# Antibody Fv design against a bacterial plasmid stabilization system protein

Target, a bacterial plasmid stabilization system protein: MPAVVRPTSAACADLLAAHDWYEHQSPGLGKDFVRMADAAFAGITRQPLLFPPVHRGLRRVLLRRFPYAVYYRVDDDAIRVIAVLHTAMDLGRLGER

Starting Fv, with heavy chain (HC) and light chain (LC) each numbered sequentially: VH: QVQLVQSGGGVVQPGRSLKLSCLASGYSESVPFMNWVKQRPGRGLEWIGRINPEVNQTHYNQDFKDRFTISRDKSKNTLYLQMNSLRPEDTAVYYCARSQLFLFDDWGQGTLVTVSS VL: DIQMTQSPSTLSASVGDRVTITCKASENIDIFFSWYQQKPGKAPKLLIYGARIKDTGVPSRFSGSGSGTDFTLTISSLQPDDFATYYCGQNYSTPFTFGQGTKVEVK

Backbone model:
Amino acid sequence: MPAVVRPTSAACADLLAAHDWYEHQSPGLGKDFVRMADAAFAGITRQPLLFPPVHRGLRRVLLRRFPYAVYYRVDDDAIRVIAVLHTAMDLGRLGER
Amino acid sequence: QVQLVQSGGGVVQPGRSLKLSCLASGYSESVPFMNWVKQRPGRGLEWIGRINPEVNQTHYNQDFKDRFTISRDKSKNTLYLQMNSLRPEDTAVYYCARSQLFLFDDWGQGTLVTVSS
Amino acid sequence: DIQMTQSPSTLSASVGDRVTITCKASENIDIFFSWYQQKPGKAPKLLIYGARIKDTGVPSRFSGSGSGTDFTLTISSLQPDDFATYYCGQNYSTPFTFGQGTKVEVK
């Protein structure tokens, strides 16, 4: 069976922060962001190993419509989403996770 | 505007089958996870299962897996619940609902199914 | 399976009252938690998702809080439109599960 996607507490905070920012820009835009993140999570579940790791075992998937990326690791029993960050952000922030 | 319009349902005898429909409209992007939820009279909500329409993958509550089947017709944008070997405890209102990471945000109006002799 | 337990099951209140409903998950579900409102003969309506985010059009008197296992819905000043049954739900792990409901009725 495909592994279950489990966001970390830090990744959940990333999702909420982005949601809040987009919702502030326009009502409903935060829900659209969450919908695109959900689609990315579903895609990761289908093909978790599609692309090789980009940094220290991390893999990356871009969201549609939004300049954000989902960063994840594939473990034996789970897919851990460790961050959902704006694509312009420094990858050094991932080391703190 | 997102809308989920349900049809099917009615009164059936125990042991019979019934197929419920849920027509989805107003989605401008990838079709989200679609779910069926049961509510017995005076009772709470019970999740039956869901379908990921992009890959036609289903997940079921084990309490329903042996008798209930979720499917869809992509050309009609319609979700189905096939209910077999119906029992009196299946008497309930059945909802279709869209889900995503944190929520069930769109619900159909509900379809009453009554199973009695 | 993750059990969701609401308190109280029934609550009698008057317009203007502060209403608090709690929901406890049997295991850590982080913020994959929502509140729903249901009126007789109607489908459930999403109120709050991500434990604390109000859905579009939800009045400011509604608020949600909590994470992990303990969650709270608060109505700061109850209005006539708020007499309904409220359900919590989790979207963390299948099977998705809901609390048994809290009926808020006129005192």

All structures and effects on binding reported here were computed, not measured.

## Round 1: LC R52H

LC R52H was predicted to be harmful. In the starting design, LC R52 in CDR-L2 formed a salt bridge with target D20. Histidine is shorter and mostly neutral, so it probably could not keep that pairing, although the variant had no reliable pose to confirm this.

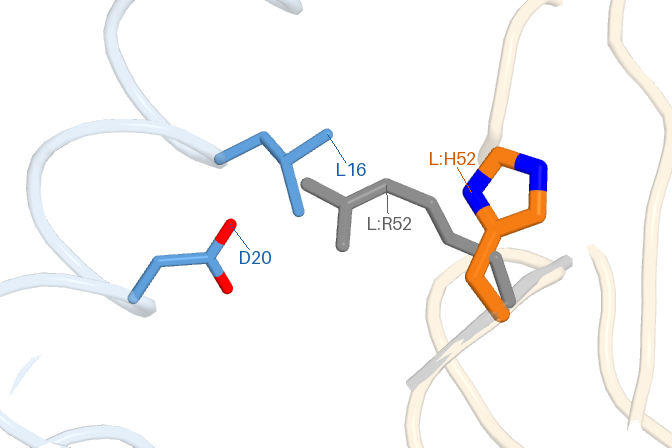
LC R52H near target L16 and D20, with the old side chain in gray, the new one in orange and target residues in blue. The close-ups each come from a single predicted structure, whose polar contacts are dashed; a bond that most other predictions lack is treated as absent in the text.

## Round 2: LC S93Y

LC S93Y left predicted binding about unchanged. The CDR-L3 serine had only grazed target R6, whereas tyrosine packed against target V4 and R6. Losses elsewhere may have offset this: the salt bridge from HC E54 to target R46, and the packing of HC F102 on target L15 and HC D105 on target K31. The starting design remained the template.

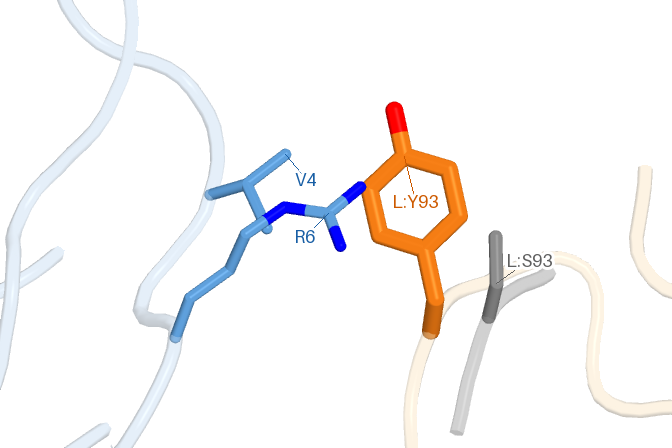
LC S93Y beside target V4 and R6.

## Round 3: HC E29D + LC F32W + LC I53R

HC E29D + LC F32W + LC I53R gave a predicted loss. HC E29 had formed salt bridges with target R35 and R65, LC F32 had packed on target P7 and C12, and LC I53 had lain against target L16 and H19. A shorter acid, a larger ring or a charge beside leucine could each have disturbed the fit. The pose was too uncertain to tell which, and the template stayed.

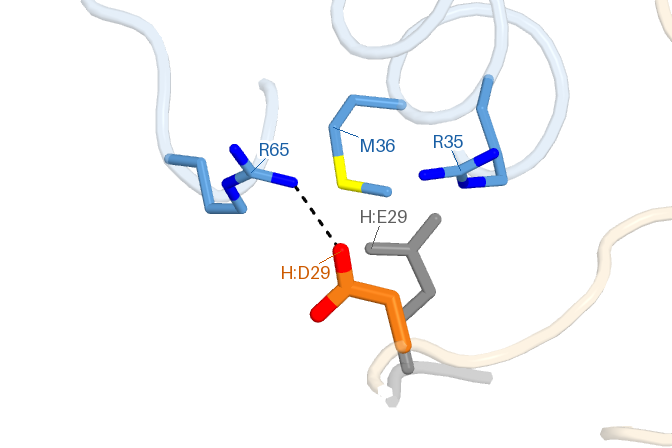
HC E29D with target R35, M36 and R65.

## Round 4: HC E54N + HC R98W + LC I31N

This combination, HC E54N + HC R98W + LC I31N, was predicted to bind worse. It removed the acid paired with target R46 and put a polar amide where LC I31 had packed on target C12 and L16. Replacing HC R98 also removed a positive charge close to target R35, but any relief did not rescue the set. No dependable pose emerged, and none of the three was kept.

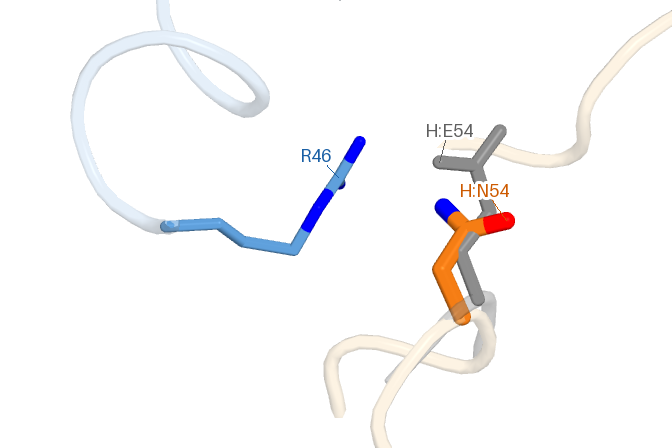
HC E54N near target R46, with the variant overlaid on the earlier design's pose.

## Round 5: HC S30L + HC F102R + LC F32E

A large predicted loss followed HC S30L + HC F102R + LC F32E. HC S30 had scarcely reached target R64, but both phenylalanines had covered nonpolar surface: HC F102 on target L15 and V34, and LC F32 on target P7 and C12. Burying charges there was plausibly costly, though the variant's own contacts could not be established.

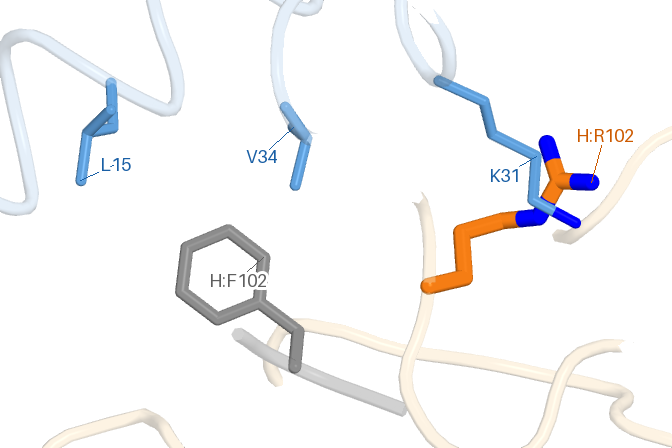
HC F102R among target L15, K31 and V34, superimposed on the earlier design's pose.

## Round 6: HC E29W + HC Q100K + LC Y92D

HC E29W + HC Q100K + LC Y92D was predicted to be harmful. Tryptophan could not replace the salt bridges of HC E29, and aspartate lacked the ring that LC Y92 had packed on target R6. HC Q100 had hydrogen-bonded to the backbone of target R35, an arginine that might repel a lysine. With no trustworthy pose, these explanations remained inferences. The template was still the starting design.

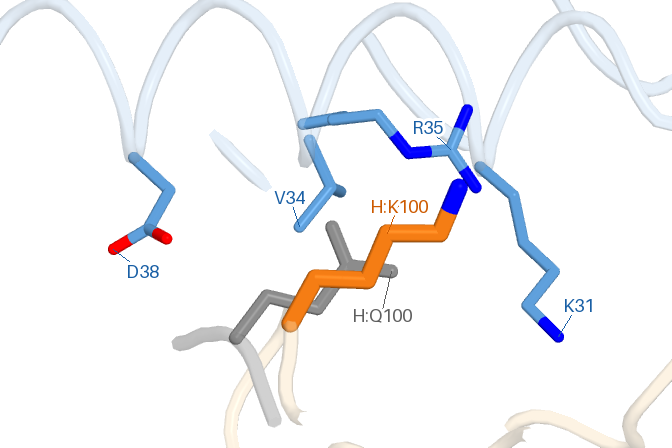
HC Q100K with target K31, V34, R35 and D38, placed on the earlier design's pose.

## Round 7: HC N52D

HC N52D produced a large predicted gain. The CDR-H2 asparagine had made only marginal contact with target A42 and R46. Aspartate, nearly the same size but negatively charged, formed a salt bridge with target R46. HC E54 lost its own bridge to that arginine, and LC I53 lost its packing on target L16, so position 52 appeared to be the better place for the acid. This variant became the template.

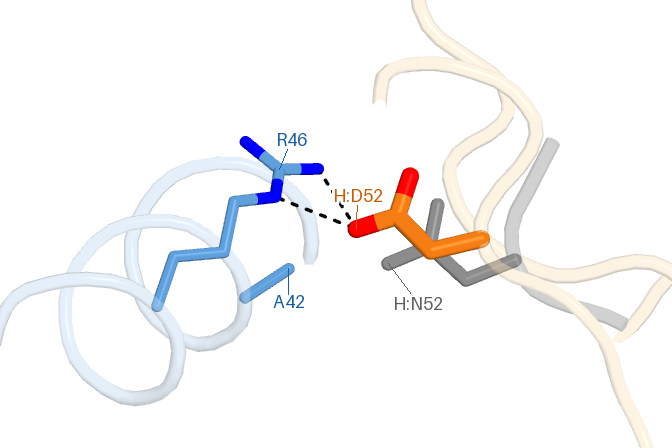
HC N52D next to target A42 and R46.

## Round 8: HC D52E + LC Y49R

With HC D52E + LC Y49R, the design was predicted to bind far worse. Glutamate kept the charge but may have been too long for the bridge to target R46. LC Y49, a framework residue, had hydrogen-bonded to target H19 and packed on target H19 and K31, where arginine would risk repulsion from the lysine. The pose was unresolved, and neither mutation could be blamed alone.

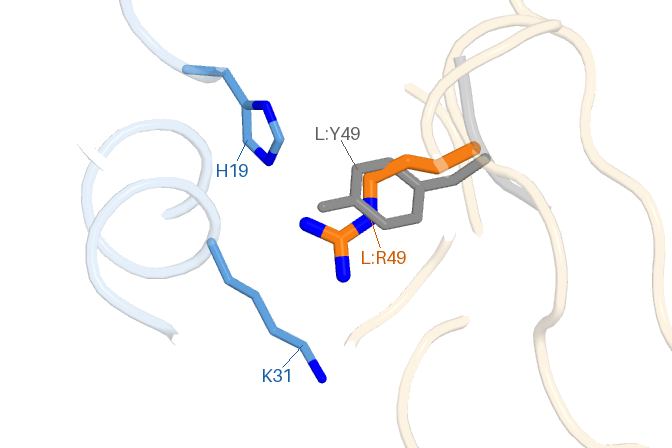
LC Y49R near target H19 and K31.

## Round 9: HC D52K + HC L101P + LC Y49K

HC D52K + HC L101P + LC Y49K brought a large predicted loss. The first mutation reversed the charge facing target R46, and the last put a cation near target K31. Proline replaced a leucine that had packed on target A37, D38 and F41, and may also have distorted CDR-H3. No credible pose was available to check these possibilities.

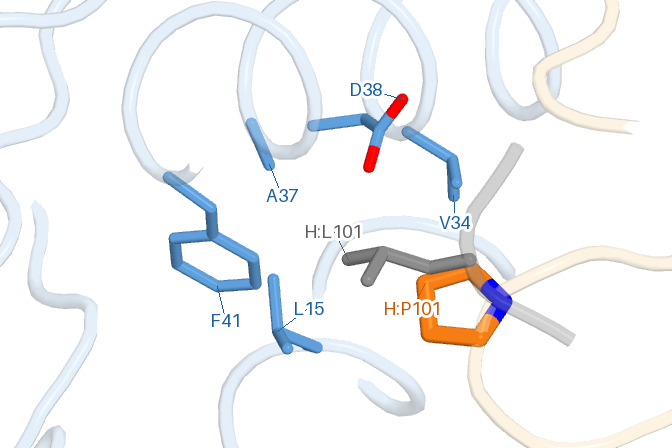
HC L101P with target L15, V34, A37, D38 and F41.

## Round 10: HC D52S + HC F102Y + LC D55N

HC D52S + HC F102Y + LC D55N was predicted to be very harmful. Two salt-bridging acids became neutral: HC D52, paired with target R46, and LC D55, paired with target K31. HC F102, which had packed on target V34, gained a hydroxyl. The lost charges were a likely cause, but the pose was uncertain and the tyrosine's effect could not be separated. The round 7 template stood.

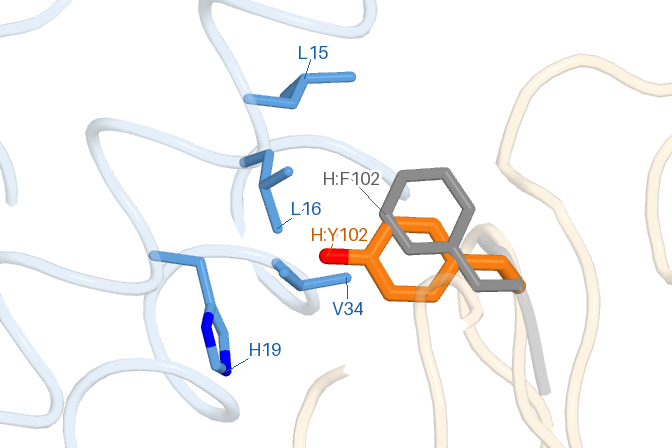
HC F102Y among target L15, L16, H19 and V34.

## Round 11: HC E54L + LC Y92W

HC E54L + LC Y92W was predicted to be helpful. HC E54 had only been packing on target R46, and leucine did the same without a charge. In CDR-L3, tryptophan kept the tyrosine's packing on target R6, extended it to target P7 and added a backbone hydrogen bond to target R6. HC E29 also regained a salt bridge with target R65. The two mutations were not tested separately, and both entered the template.

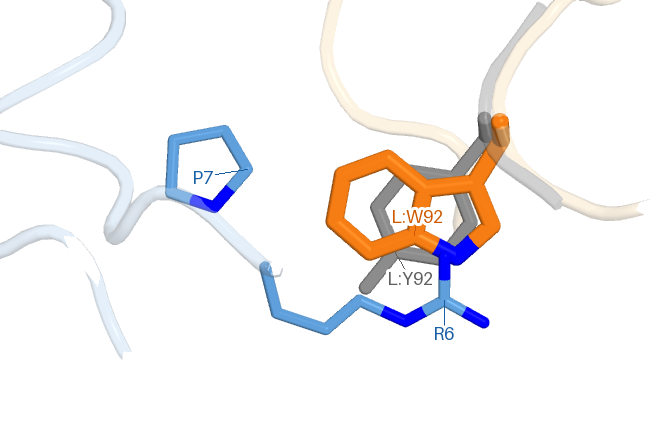
LC Y92W against target R6 and P7.

## Round 12: HC V31D + HC S99R + HC L101F

A predicted gain came with HC V31D + HC S99R + HC L101F. HC L101 had packed on target L15, V34, A37, D38 and F41. Phenylalanine instead covered target D38, F41 and A42 and made a backbone hydrogen bond to target D38. HC D31 just reached target R46, which valine had not, while HC R99 made no stable contact where serine had brushed target D38.

Elsewhere, HC R98 was no longer close to the like charge of target R35, and LC Y49 lost its contacts with target H19. These mixed changes did not single out a cause. All three mutations were carried forward.

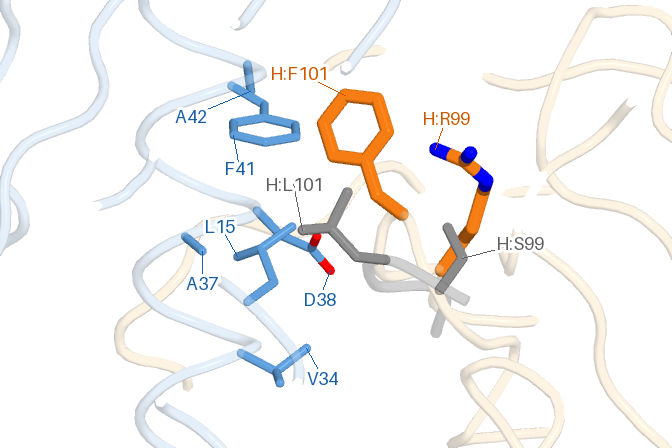
HC L101F + HC S99R with target L15, V34, A37, D38, F41 and A42.

## Round 13: HC F101W + LC W92A

The pair HC F101W + LC W92A was predicted to bind worse. HC W101 kept the phenylalanine's packing and reached target V5, but lost the backbone hydrogen bond to target D38. Alanine at LC 92 gave up the packing on target R6 and P7, retaining only a faint contact with R6. Either loss could have mattered, and the template was unchanged.

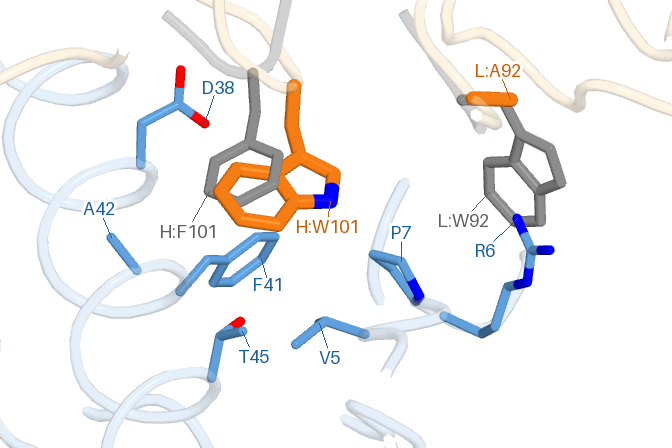
HC F101W + LC W92A with target V5, R6, P7, D38, F41, A42 and T45.

## Round 14: LC F33L

LC F33L was predicted to be harmless, but no improvement. Neither side chain at this CDR-L1 position made steady contact with the target, which probably explained the tolerance. LC D30 recovered a hydrogen bond to target S9 without evident benefit. The mutation was not kept.

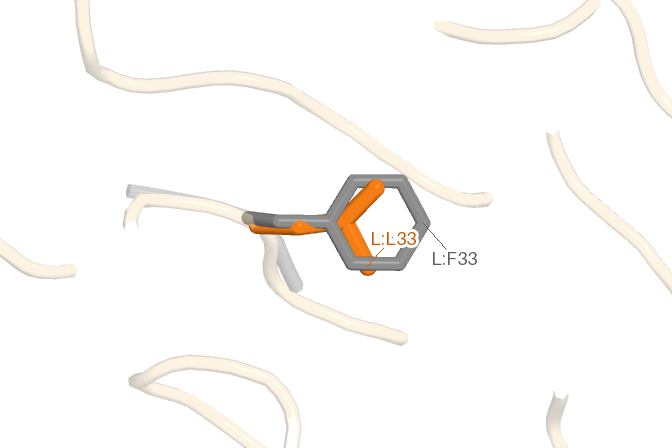
LC F33L, with no target residue near enough to be drawn.

## Round 15: HC F101L + LC S93D + LC T94L

HC F101L + LC S93D + LC T94L yielded a predicted gain and became the template. The restored leucine kept the backbone hydrogen bond to target D38 and packed on target L15, D38 and F41, giving up A42. LC D93 turned the serine's glancing contact with target R6 into packing and a salt bridge. LC L94 lightly touched target A3 and V4, where threonine had made no steady contact.

HC R50 also hydrogen-bonded to the backbone of target A3, and HC H59 packed on that residue, although HC R98 again approached target R35. A closer hold on the target's N-terminal loop may have outweighed that repulsion, but no mutation was isolated.

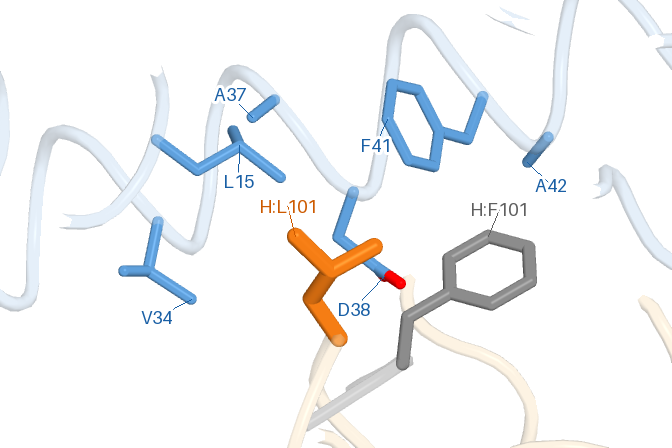
HC F101L with target L15, V34, A37, D38, F41 and A42.

## Final design

The round 15 variant was the best overall: VH: QVQLVQSGGGVVQPGRSLKLSCLASGYSESDPFMNWVKQRPGRGLEWIGRIDPLVNQTHYNQDFKDRFTISRDKSKNTLYLQMNSLRPEDTAVYYCARRQLFLFDDWGQGTLVTVSS VL: DIQMTQSPSTLSASVGDRVTITCKASENIDIFFSWYQQKPGKAPKLLIYGARIKDTGVPSRFSGSGSGTDFTLTISSLQPDDFATYYCGQNWDLPFTFGQGTKVEVK

It carried HC V31D + N52D + E54L + S99R and LC Y92W + S93D + T94L, and was predicted to bind far better than the starting design. Its interface was modelled with confidence and included a salt bridge from HC R99 to target D38 that had been absent in round 12.

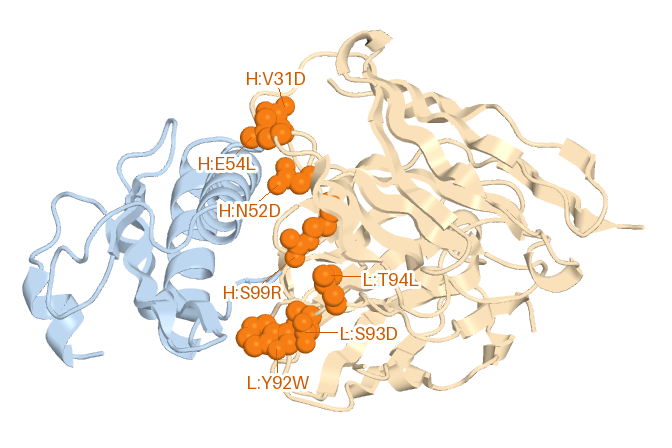
The final complex, with the target in pale blue, the binder in pale orange and side chains that differ from the start as orange spheres.

## What the predictions favored

The predictions favored complementary charges around a nonpolar center. The clearest preference was aspartate at HC 52 opposite target R46, the only gain traced to a single mutation. Acids also paired HC 29 with target R65, HC 105 with target K31 and R35, LC 55 with target K31, and LC 93 with target R6. Arginine at LC 52 suited target D20 better than histidine did.

Hydrophobic side chains at HC 101 and 102 and LC 31 and 32 covered target P7, C12, L15, L16 and F41, with leucine and phenylalanine both accommodated at HC 101. The best designs had tryptophan at LC 92 against target R6 and P7, and kept tyrosine at LC 49, near target H19.

The predictions argued against removing salt bridges without replacement, putting charges on the nonpolar center, placing cations beside the target's basic residues, or shrinking LC 92 to alanine. Most of these cautions came from combined mutations, often with uncertain poses, so they were less secure for any one position.